A lone histidine sits in a loop beside a helical patch rich in alanine and leucine. This site belongs to our target, a phosphopantetheine-binding protein from Acetobacter senegalensis, and the binder is a nanobody. Every structure and effect here is computed, with no binding measurements involved.

Target: REIVEARTPAEAALLAVWREVLGHDTIGVTDNFFEVGGDSLSALRVLALSRQLHISVQIESVLKGIPIGDAIQEQCQADSTGLVNSVAEFTSIFTDMDASKDSK

Starting nanobody: QVQLQESGGGLVQPGGSLRLSCIASGRTSGLNEFGWFRQVPGKERTFVSGINWRVGIPYYVNSVKGRFTISRDRAKNTVYLQMNSLKPEDTAVYYCAAGPNVYNLNYWGQGTQVTVSS

Predicted starting complex, target first:
Amino acid sequence: REIVEARTPAEAALLAVWREVLGHDTIGVTDNFFEVGGDSLSALRVLALSRQLHISVQIESVLKGIPIGDAIQEQCQADSTGLVNSVAEFTSIFTDMDASKDSK
Amino acid sequence: QVQLQESGGGLVQPGGSLRLSCIASGRTSGLNEFGWFRQVPGKERTFVSGINWRVGIPYYVNSVKGRFTISRDRAKNTVYLQMNSLKPEDTAVYYCAAGPNVYNLNYWGQGTQVTVSS
Repeated sequence: REIVEARTPAEAALLAVWREVLGHDTIGVTDNFFEVGGDSLSALRVLALSRQLHISVQIESVLKGIPIGDAIQEQCQADSTGLVNSVAEFTSIFTDMDASKDSK
Repeated sequence: QVQLQESGGGLVQPGGSLRLSCIASGRTSGLNEFGWFRQVPGKERTFVSGINWRVGIPYYVNSVKGRFTISRDRAKNTVYLQMNSLKPEDTAVYYCAAGPNVYNLNYWGQGTQVTVSS
């Protein structure tokens, strides 16, 4: 299988999260999370690390095996409530306020 | 606002090394992501490496993994790109970029030339 590399900072950052969580580098932006060693527990680790890095990722996209390249494009289209799920109560709303206090 | 100033470019032979620096000044408290891009004349600017400012997790495109190392010094508001085992295809103008997240890298330096040639 051909490894398709990231071309944008967002893709590169999320790819780095997957690689960090899964412990190997044989992962590209067109890969299915589960085909490269992912499972439900590691998907939660992806969410947690992604929040730490200010990367917006829908956990359901990862669980459905949606590749990084498509998940990032889907996030851009789904800034409305049309893709809201029960995980949304988990403070993703606060990332929209832009007034988060990351003071020195 | 925010100013980014690159330095450390130059001419080196294949296999050589350079260290680029990017110093951020101004209102830097909202910057969470720093990155390096490069541009070959006649082509689009392409991503090379990035780092999360707070956590310090680096990320790279495959073509530079193992050869380039991005790091940051929070006390100096500086990001570094250590470039080892340089190849002719690494020749480009290197730009530092920064912003609040990976989707909004709003601030850019003026660039520093890196030339790898015998």

Numbering runs sequentially along each chain, without an antibody scheme. Initially, the binder's CDR1 meets that histidine, target H54, while CDR2 covers target A12, A13, L49 and L53. CDR3 and framework residues F37 and F47 gather around target P9. Each round makes substitutions in the baseline, the best binder so far.

## Round 1: positions 32 and 59

Is N32→T with Y59→S predicted to be better, worse or a tie?

Result: Worse. Binder N32 in CDR1 rests against target H54, and Y59 in CDR2 covers target A12 and A13. The variant has no reliable pose. Serine may leave those alanines uncovered, but either substitution could be responsible.

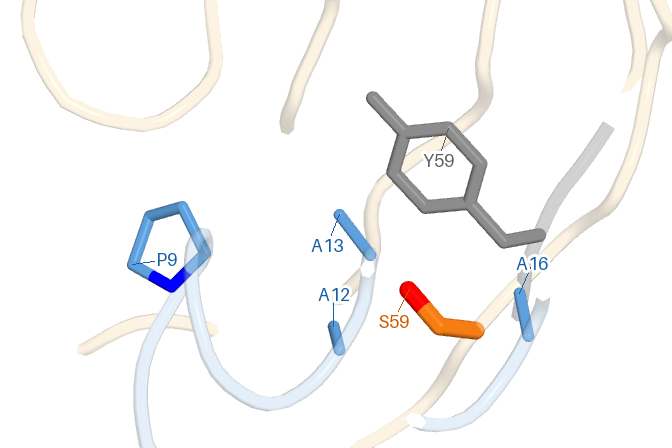
Y59→S near target P9, A12, A13 and A16, with the old side chain gray, the new one orange and target residues blue. The close-ups each come from a single predicted structure, whose polar contacts are dashed; a bond that most other predictions lack is treated as absent in the text.

## Round 2: positions 29, 101 and 103

Do S29→T, N101→F and Y103→D together enhance predicted binding?

Result: No, they reduce it. Binder S29 has no stable contact, and N101 only grazes target H54. Y103 lies against target A10 and S56, hydrogen bonding to the latter's backbone. Aspartate trades that ring for a charge, but without a dependable pose the cause stays open.

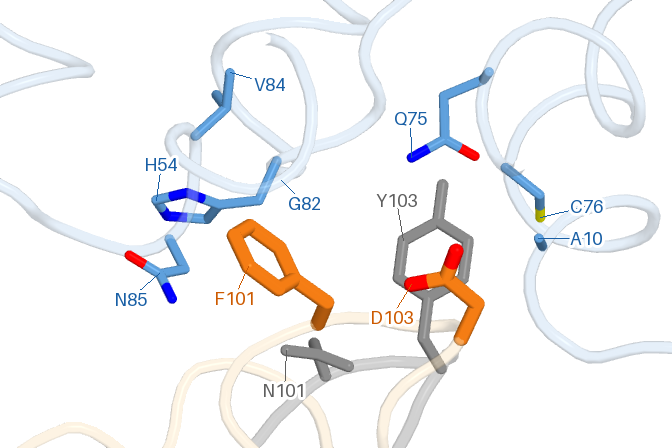
Y103→D and N101→F with target A10, H54 and Q75.

## Round 3: position 55

Where does V55→L stand against the baseline in predicted binding?

Result: About level. In CDR2, valine touches target L53, and the longer leucine also reaches target Q52. Either aliphatic side chain seems adequate, and we keep valine.

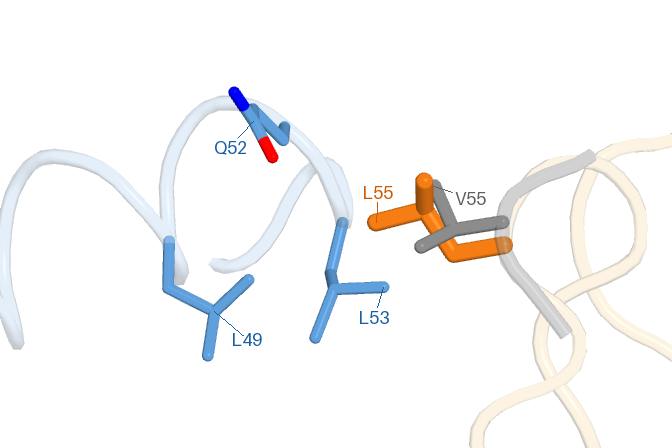
V55→L beside target L49, Q52 and L53.

## Round 4: position 59

Is Y59→W a predicted improvement?

Result: No, it is a step backward. Tyrosine's fit over target A12 and A13 gives way to an uncertain pose. Alanines let a ring lie close to a helix, and tryptophan may be too bulky for that space.

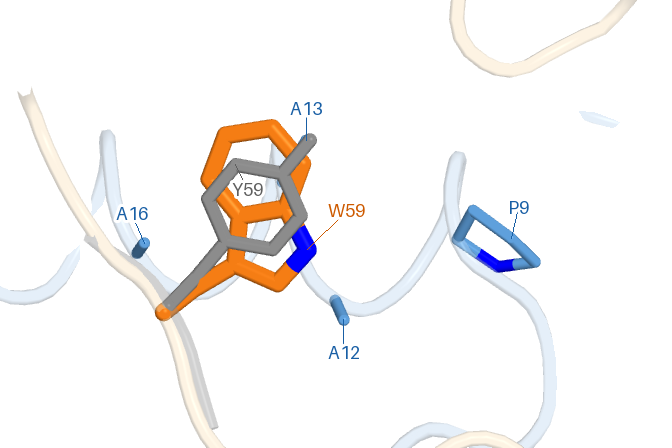
Y59→W laid onto the earlier pose, with target P9, A12, A13 and A16.

## Round 5: positions 33, 102 and 103

Are E33→T, V102→I and Y103→L bad news for predicted binding?

Result: Yes, they are. Binder E33 skims target L53, V102 meets target P9 and A10, and Y103 hydrogen bonds to the backbone of target S56. Leucine's side chain cannot make that bond, but the variant has no trustworthy pose and we cannot apportion blame.

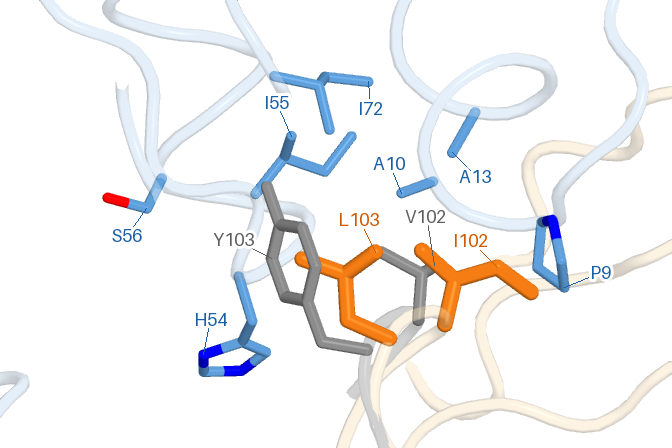
Y103→L and V102→I laid onto the earlier pose, with target P9, A10, I55 and S56.

## Round 6: position 54

Is R54→N tolerated without loss of predicted affinity?

Result: Yes, it is about unchanged. This CDR2 arginine only brushes target Q52, and asparagine makes no lasting contact. Its charge appears to matter little, and the baseline stays.

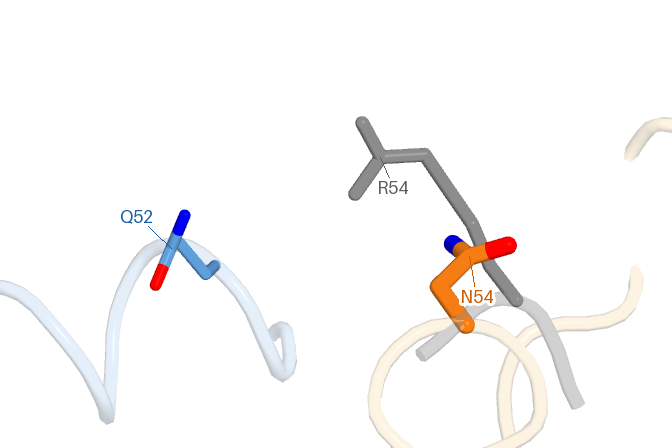
R54→N near target Q52.

## Round 7: positions 32, 55 and 103

How would you tag N32→G, V55→T and Y103→W for predicted binding: better, worse or tie?

Result: Worse. Glycine removes the side chain facing target H54, threonine puts a hydroxyl where valine meets target L53, and tryptophan enlarges the ring by target A10 and S56. Any could hurt, and no convincing pose emerges.

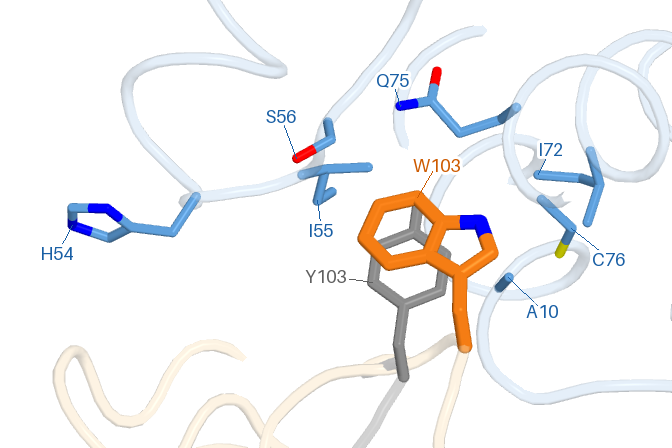
Y103→W with target A10, I55, S56 and I72.

## Round 8: positions 52, 57 and 102

Do N52→H, I57→F and V102→P enhance predicted binding?

Result: Yes, greatly, and this becomes the baseline. Binder H52 keeps asparagine's contact with target L53 and adds packing and a hydrogen bond to target H54. F57 retains target L53 but exchanges target L49 for A16, V17 and E20. P102 meets target P9 and A10, as valine does.

The pose shifts, bringing binder Y59 to target P9 and binder Y103 to target I72 and Q75. A broad ring across the helices and a new polar partner plausibly explain the gain, though no substitution is tested alone.

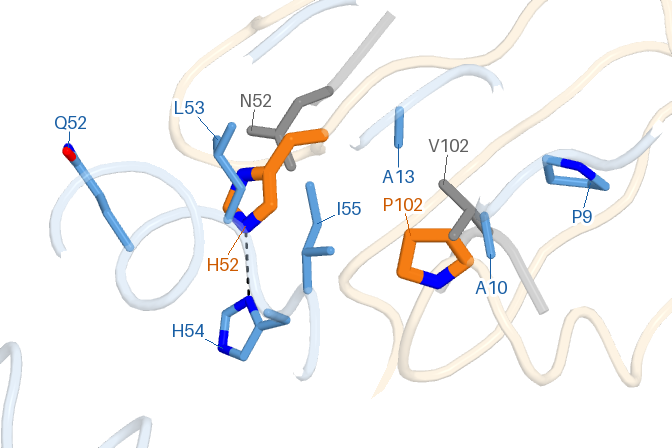
V102→P and N52→H with target P9, A10, L53 and H54.

## Round 9: positions 102 and 103

Where do P102→V and Y103→S leave predicted binding relative to the baseline?

Result: Ahead, so both carry forward. Proline's contacts with target P9 and A10 become valine's with A10, A13 and I55. Serine barely reaches target A10, surrendering tyrosine's hydrogen bond and its packing on target I55, S56, I72 and Q75. Valine may fit this nonpolar patch better, but the contacts do not fully explain the gain.

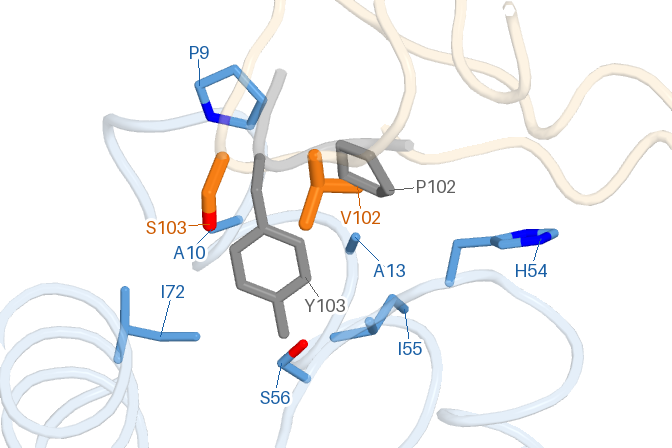
P102→V and Y103→S with target P9, A10, A13, I55 and S56.

## Round 10: position 33

Is E33→T alone a predicted improvement?

Result: Yes, and it joins the baseline. In CDR1, glutamate grazes target L53 and H54, whereas threonine has no persistent contact. Binder H52 gains a hydrogen bond to the backbone of target Q52, while binder K65 loses its salt bridge to target D25. Removing an unpaired charge beside a leucine may let the surfaces settle together. Notice that this same substitution is part of the losing trio in round 5.

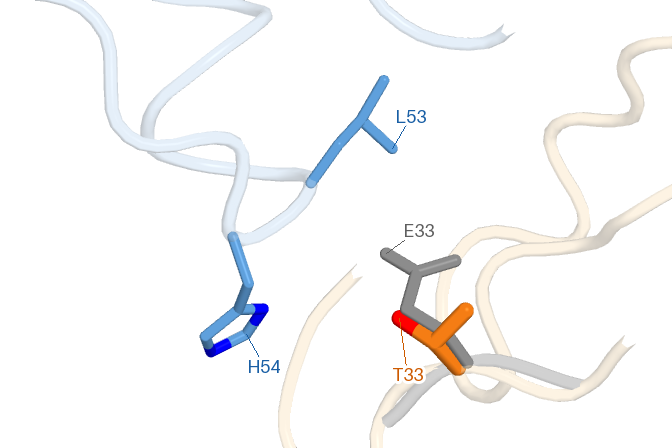
E33→T near target L53 and H54.

## Round 11: position 105

Is L105→P bad news for predicted binding?

Result: Yes. This CDR3 leucine lies against target P9, and proline loses that contact. Binder V102, touching target P9 in the current baseline, also leaves it and picks up target A13. The likely cost is lost hydrophobic cover, perhaps with a distorted loop.

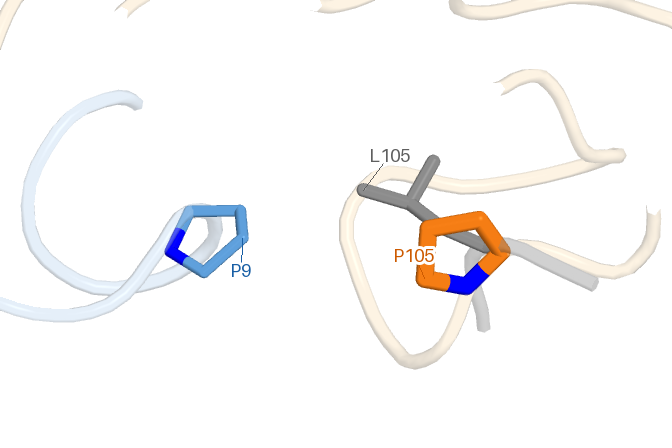
L105→P beside target P9.

## Round 12: positions 101 and 103

Are N101→V and S103→D tolerated without loss of predicted affinity?

Result: No, affinity falls. Binder N101 now sits against target H54, which valine only skims. Aspartate, like serine, hardly touches target A10. The looser histidine contact or the added charge could be responsible, and the return of binder K65's salt bridge to target D25 does not compensate.

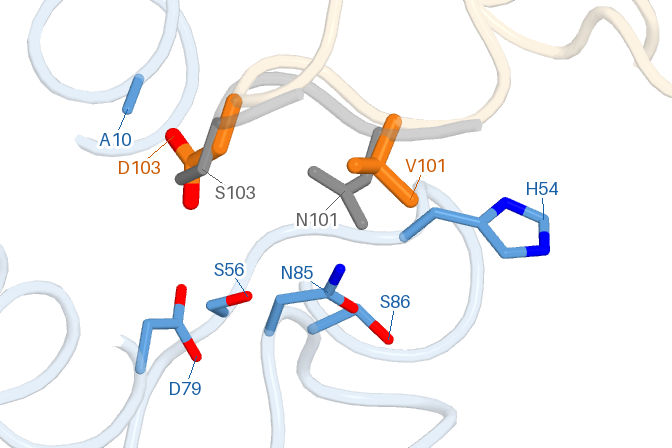
S103→D and N101→V with target A10, H54 and S56.

## Round 13: positions 101 and 102

Are N101→T and V102→H predicted to be better, worse or a tie?

Result: Far worse. Threonine also loosens the contact with target H54. Histidine keeps target A10 and I55, swaps P9 for A13, and hydrogen bonds to the backbone of target L53. Binder Y59, N62 and K65 gain contacts with target P9, R19 and D25 respectively, but binder H52 loses its bond to target Q52. A polar ring may suit valine's nonpolar niche poorly, although the two substitutions are not separated.

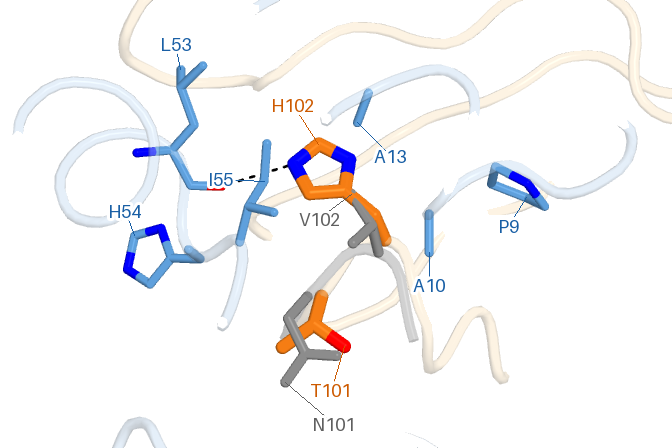
V102→H and N101→T with target P9, A10, L53, H54 and I55.

## Round 14: position 32

Does N32→L enhance predicted binding?

Result: No, it reduces it. Leucine contacts target H54 just as asparagine does, but binder H52's bond to the backbone of target Q52 disappears. A purely nonpolar neighbor may disturb this polar corner.

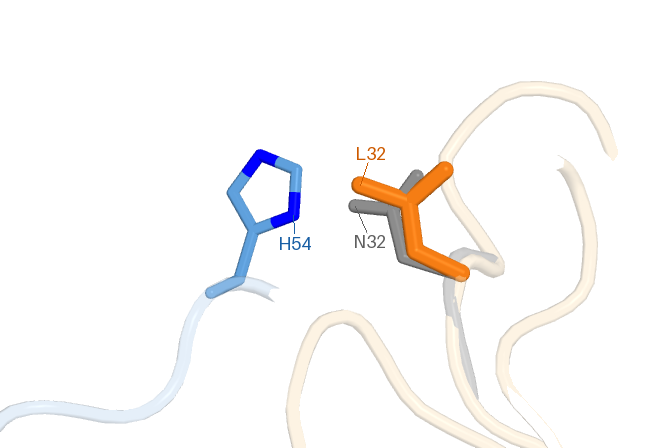
N32→L beside target H54, with the old binder laid onto the new pose.

## Round 15: position 32

Where does N32→H stand against the baseline in predicted binding?

Result: Roughly level, so asparagine stays. Histidine preserves the contact with target H54. Since this larger residue is tolerated, leucine's problem is probably polarity or shape rather than size.

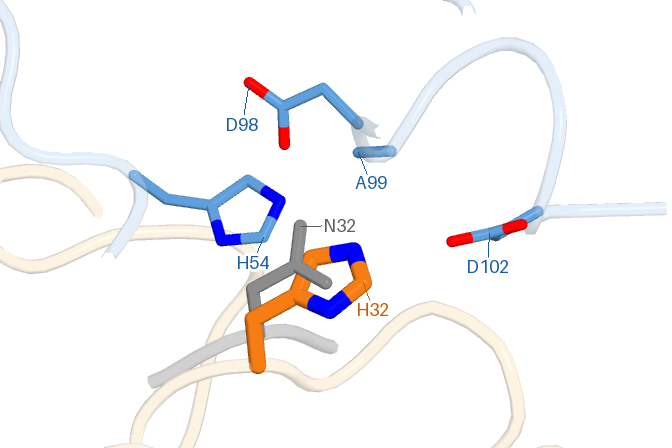
N32→H with target H54, D98, A99 and D102.

## Round 16: positions 57 and 59

Are F57→L and Y59→I a predicted improvement?

Result: No, they are a large step backward. Binder F57 spans target A16, V17, E20 and L53, while Y59 covers target A12 and A13. With both rings gone, no reliable pose remains, suggesting that hydrophobicity alone cannot replace their flat faces.

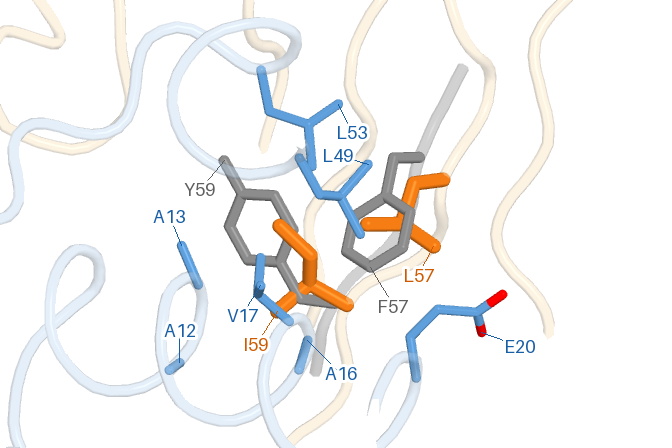
F57→L and Y59→I with target A12, A13, A16, V17, E20 and L53.

## Round 17: positions 32, 58 and 59

Are N32→S, P58→F and Y59→V bad news for predicted binding?

Result: Yes, very bad. The substitutions shorten the side chain facing target H54, replace a rigid proline that grazes target A16, and remove the ring over target A12 and A13. The pose becomes uncertain. Blame cannot be assigned, but every variant replacing binder Y59 fares worse.

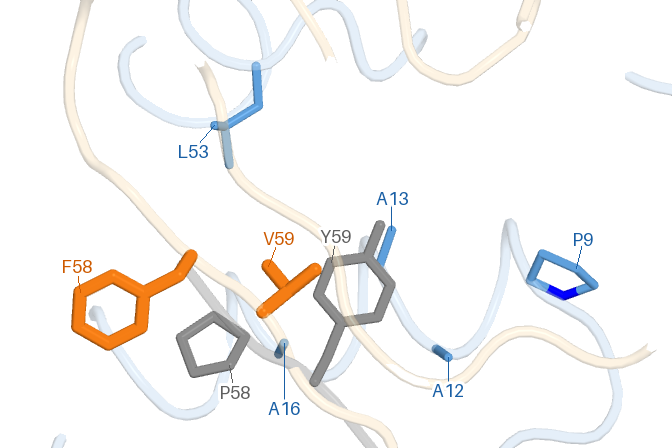
Y59→V and P58→F with target P9, A12, A13, A16 and L53.

## What the target asks for

The best design comes from round 10 and carries E33→T, N52→H, I57→F and Y103→S. It has a confidently modelled interface and is predicted to bind far better than the start.

Final nanobody: QVQLQESGGGLVQPGGSLRLSCIASGRTSGLNTFGWFRQVPGKERTFVSGIHWRVGFPYYVNSVKGRFTISRDRAKNTVYLQMNSLKPEDTAVYYCAAGPNVSNLNYWGQGTQVTVSS

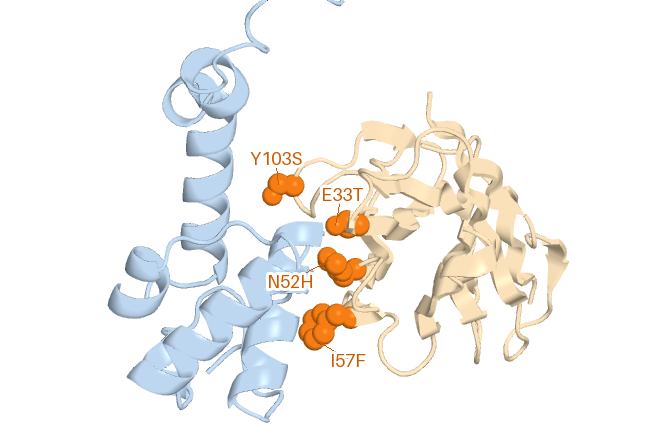
The final complex, with the target pale blue, the binder pale orange and side chains differing from the start as orange spheres.

The predictions favor aromatic rings along the target's helical face, with binder F57 over target A16, V17, E20 and L53, and binder Y59 over target A12 and A13. Around target P9 they favor hydrophobic cover from binder F37, F47, V102 and L105. Near target H54 they favor polar partners: binder H52, hydrogen bonding to it and to the backbone of target Q52, with asparagine at binder 101 and asparagine or histidine at 32.

Small, uncharged residues serve at binder 33 and 103, while 54 and 55 show some latitude. The predictions argue against glutamate at binder 33, leucine at 32, tryptophan at 59 and proline at 105. Less certainly, since the evidence comes from combinations, they discourage removing the CDR2 rings or placing histidine at 102. Extra contacts, including binder K65's salt bridge to target D25, do not by themselves improve predicted binding.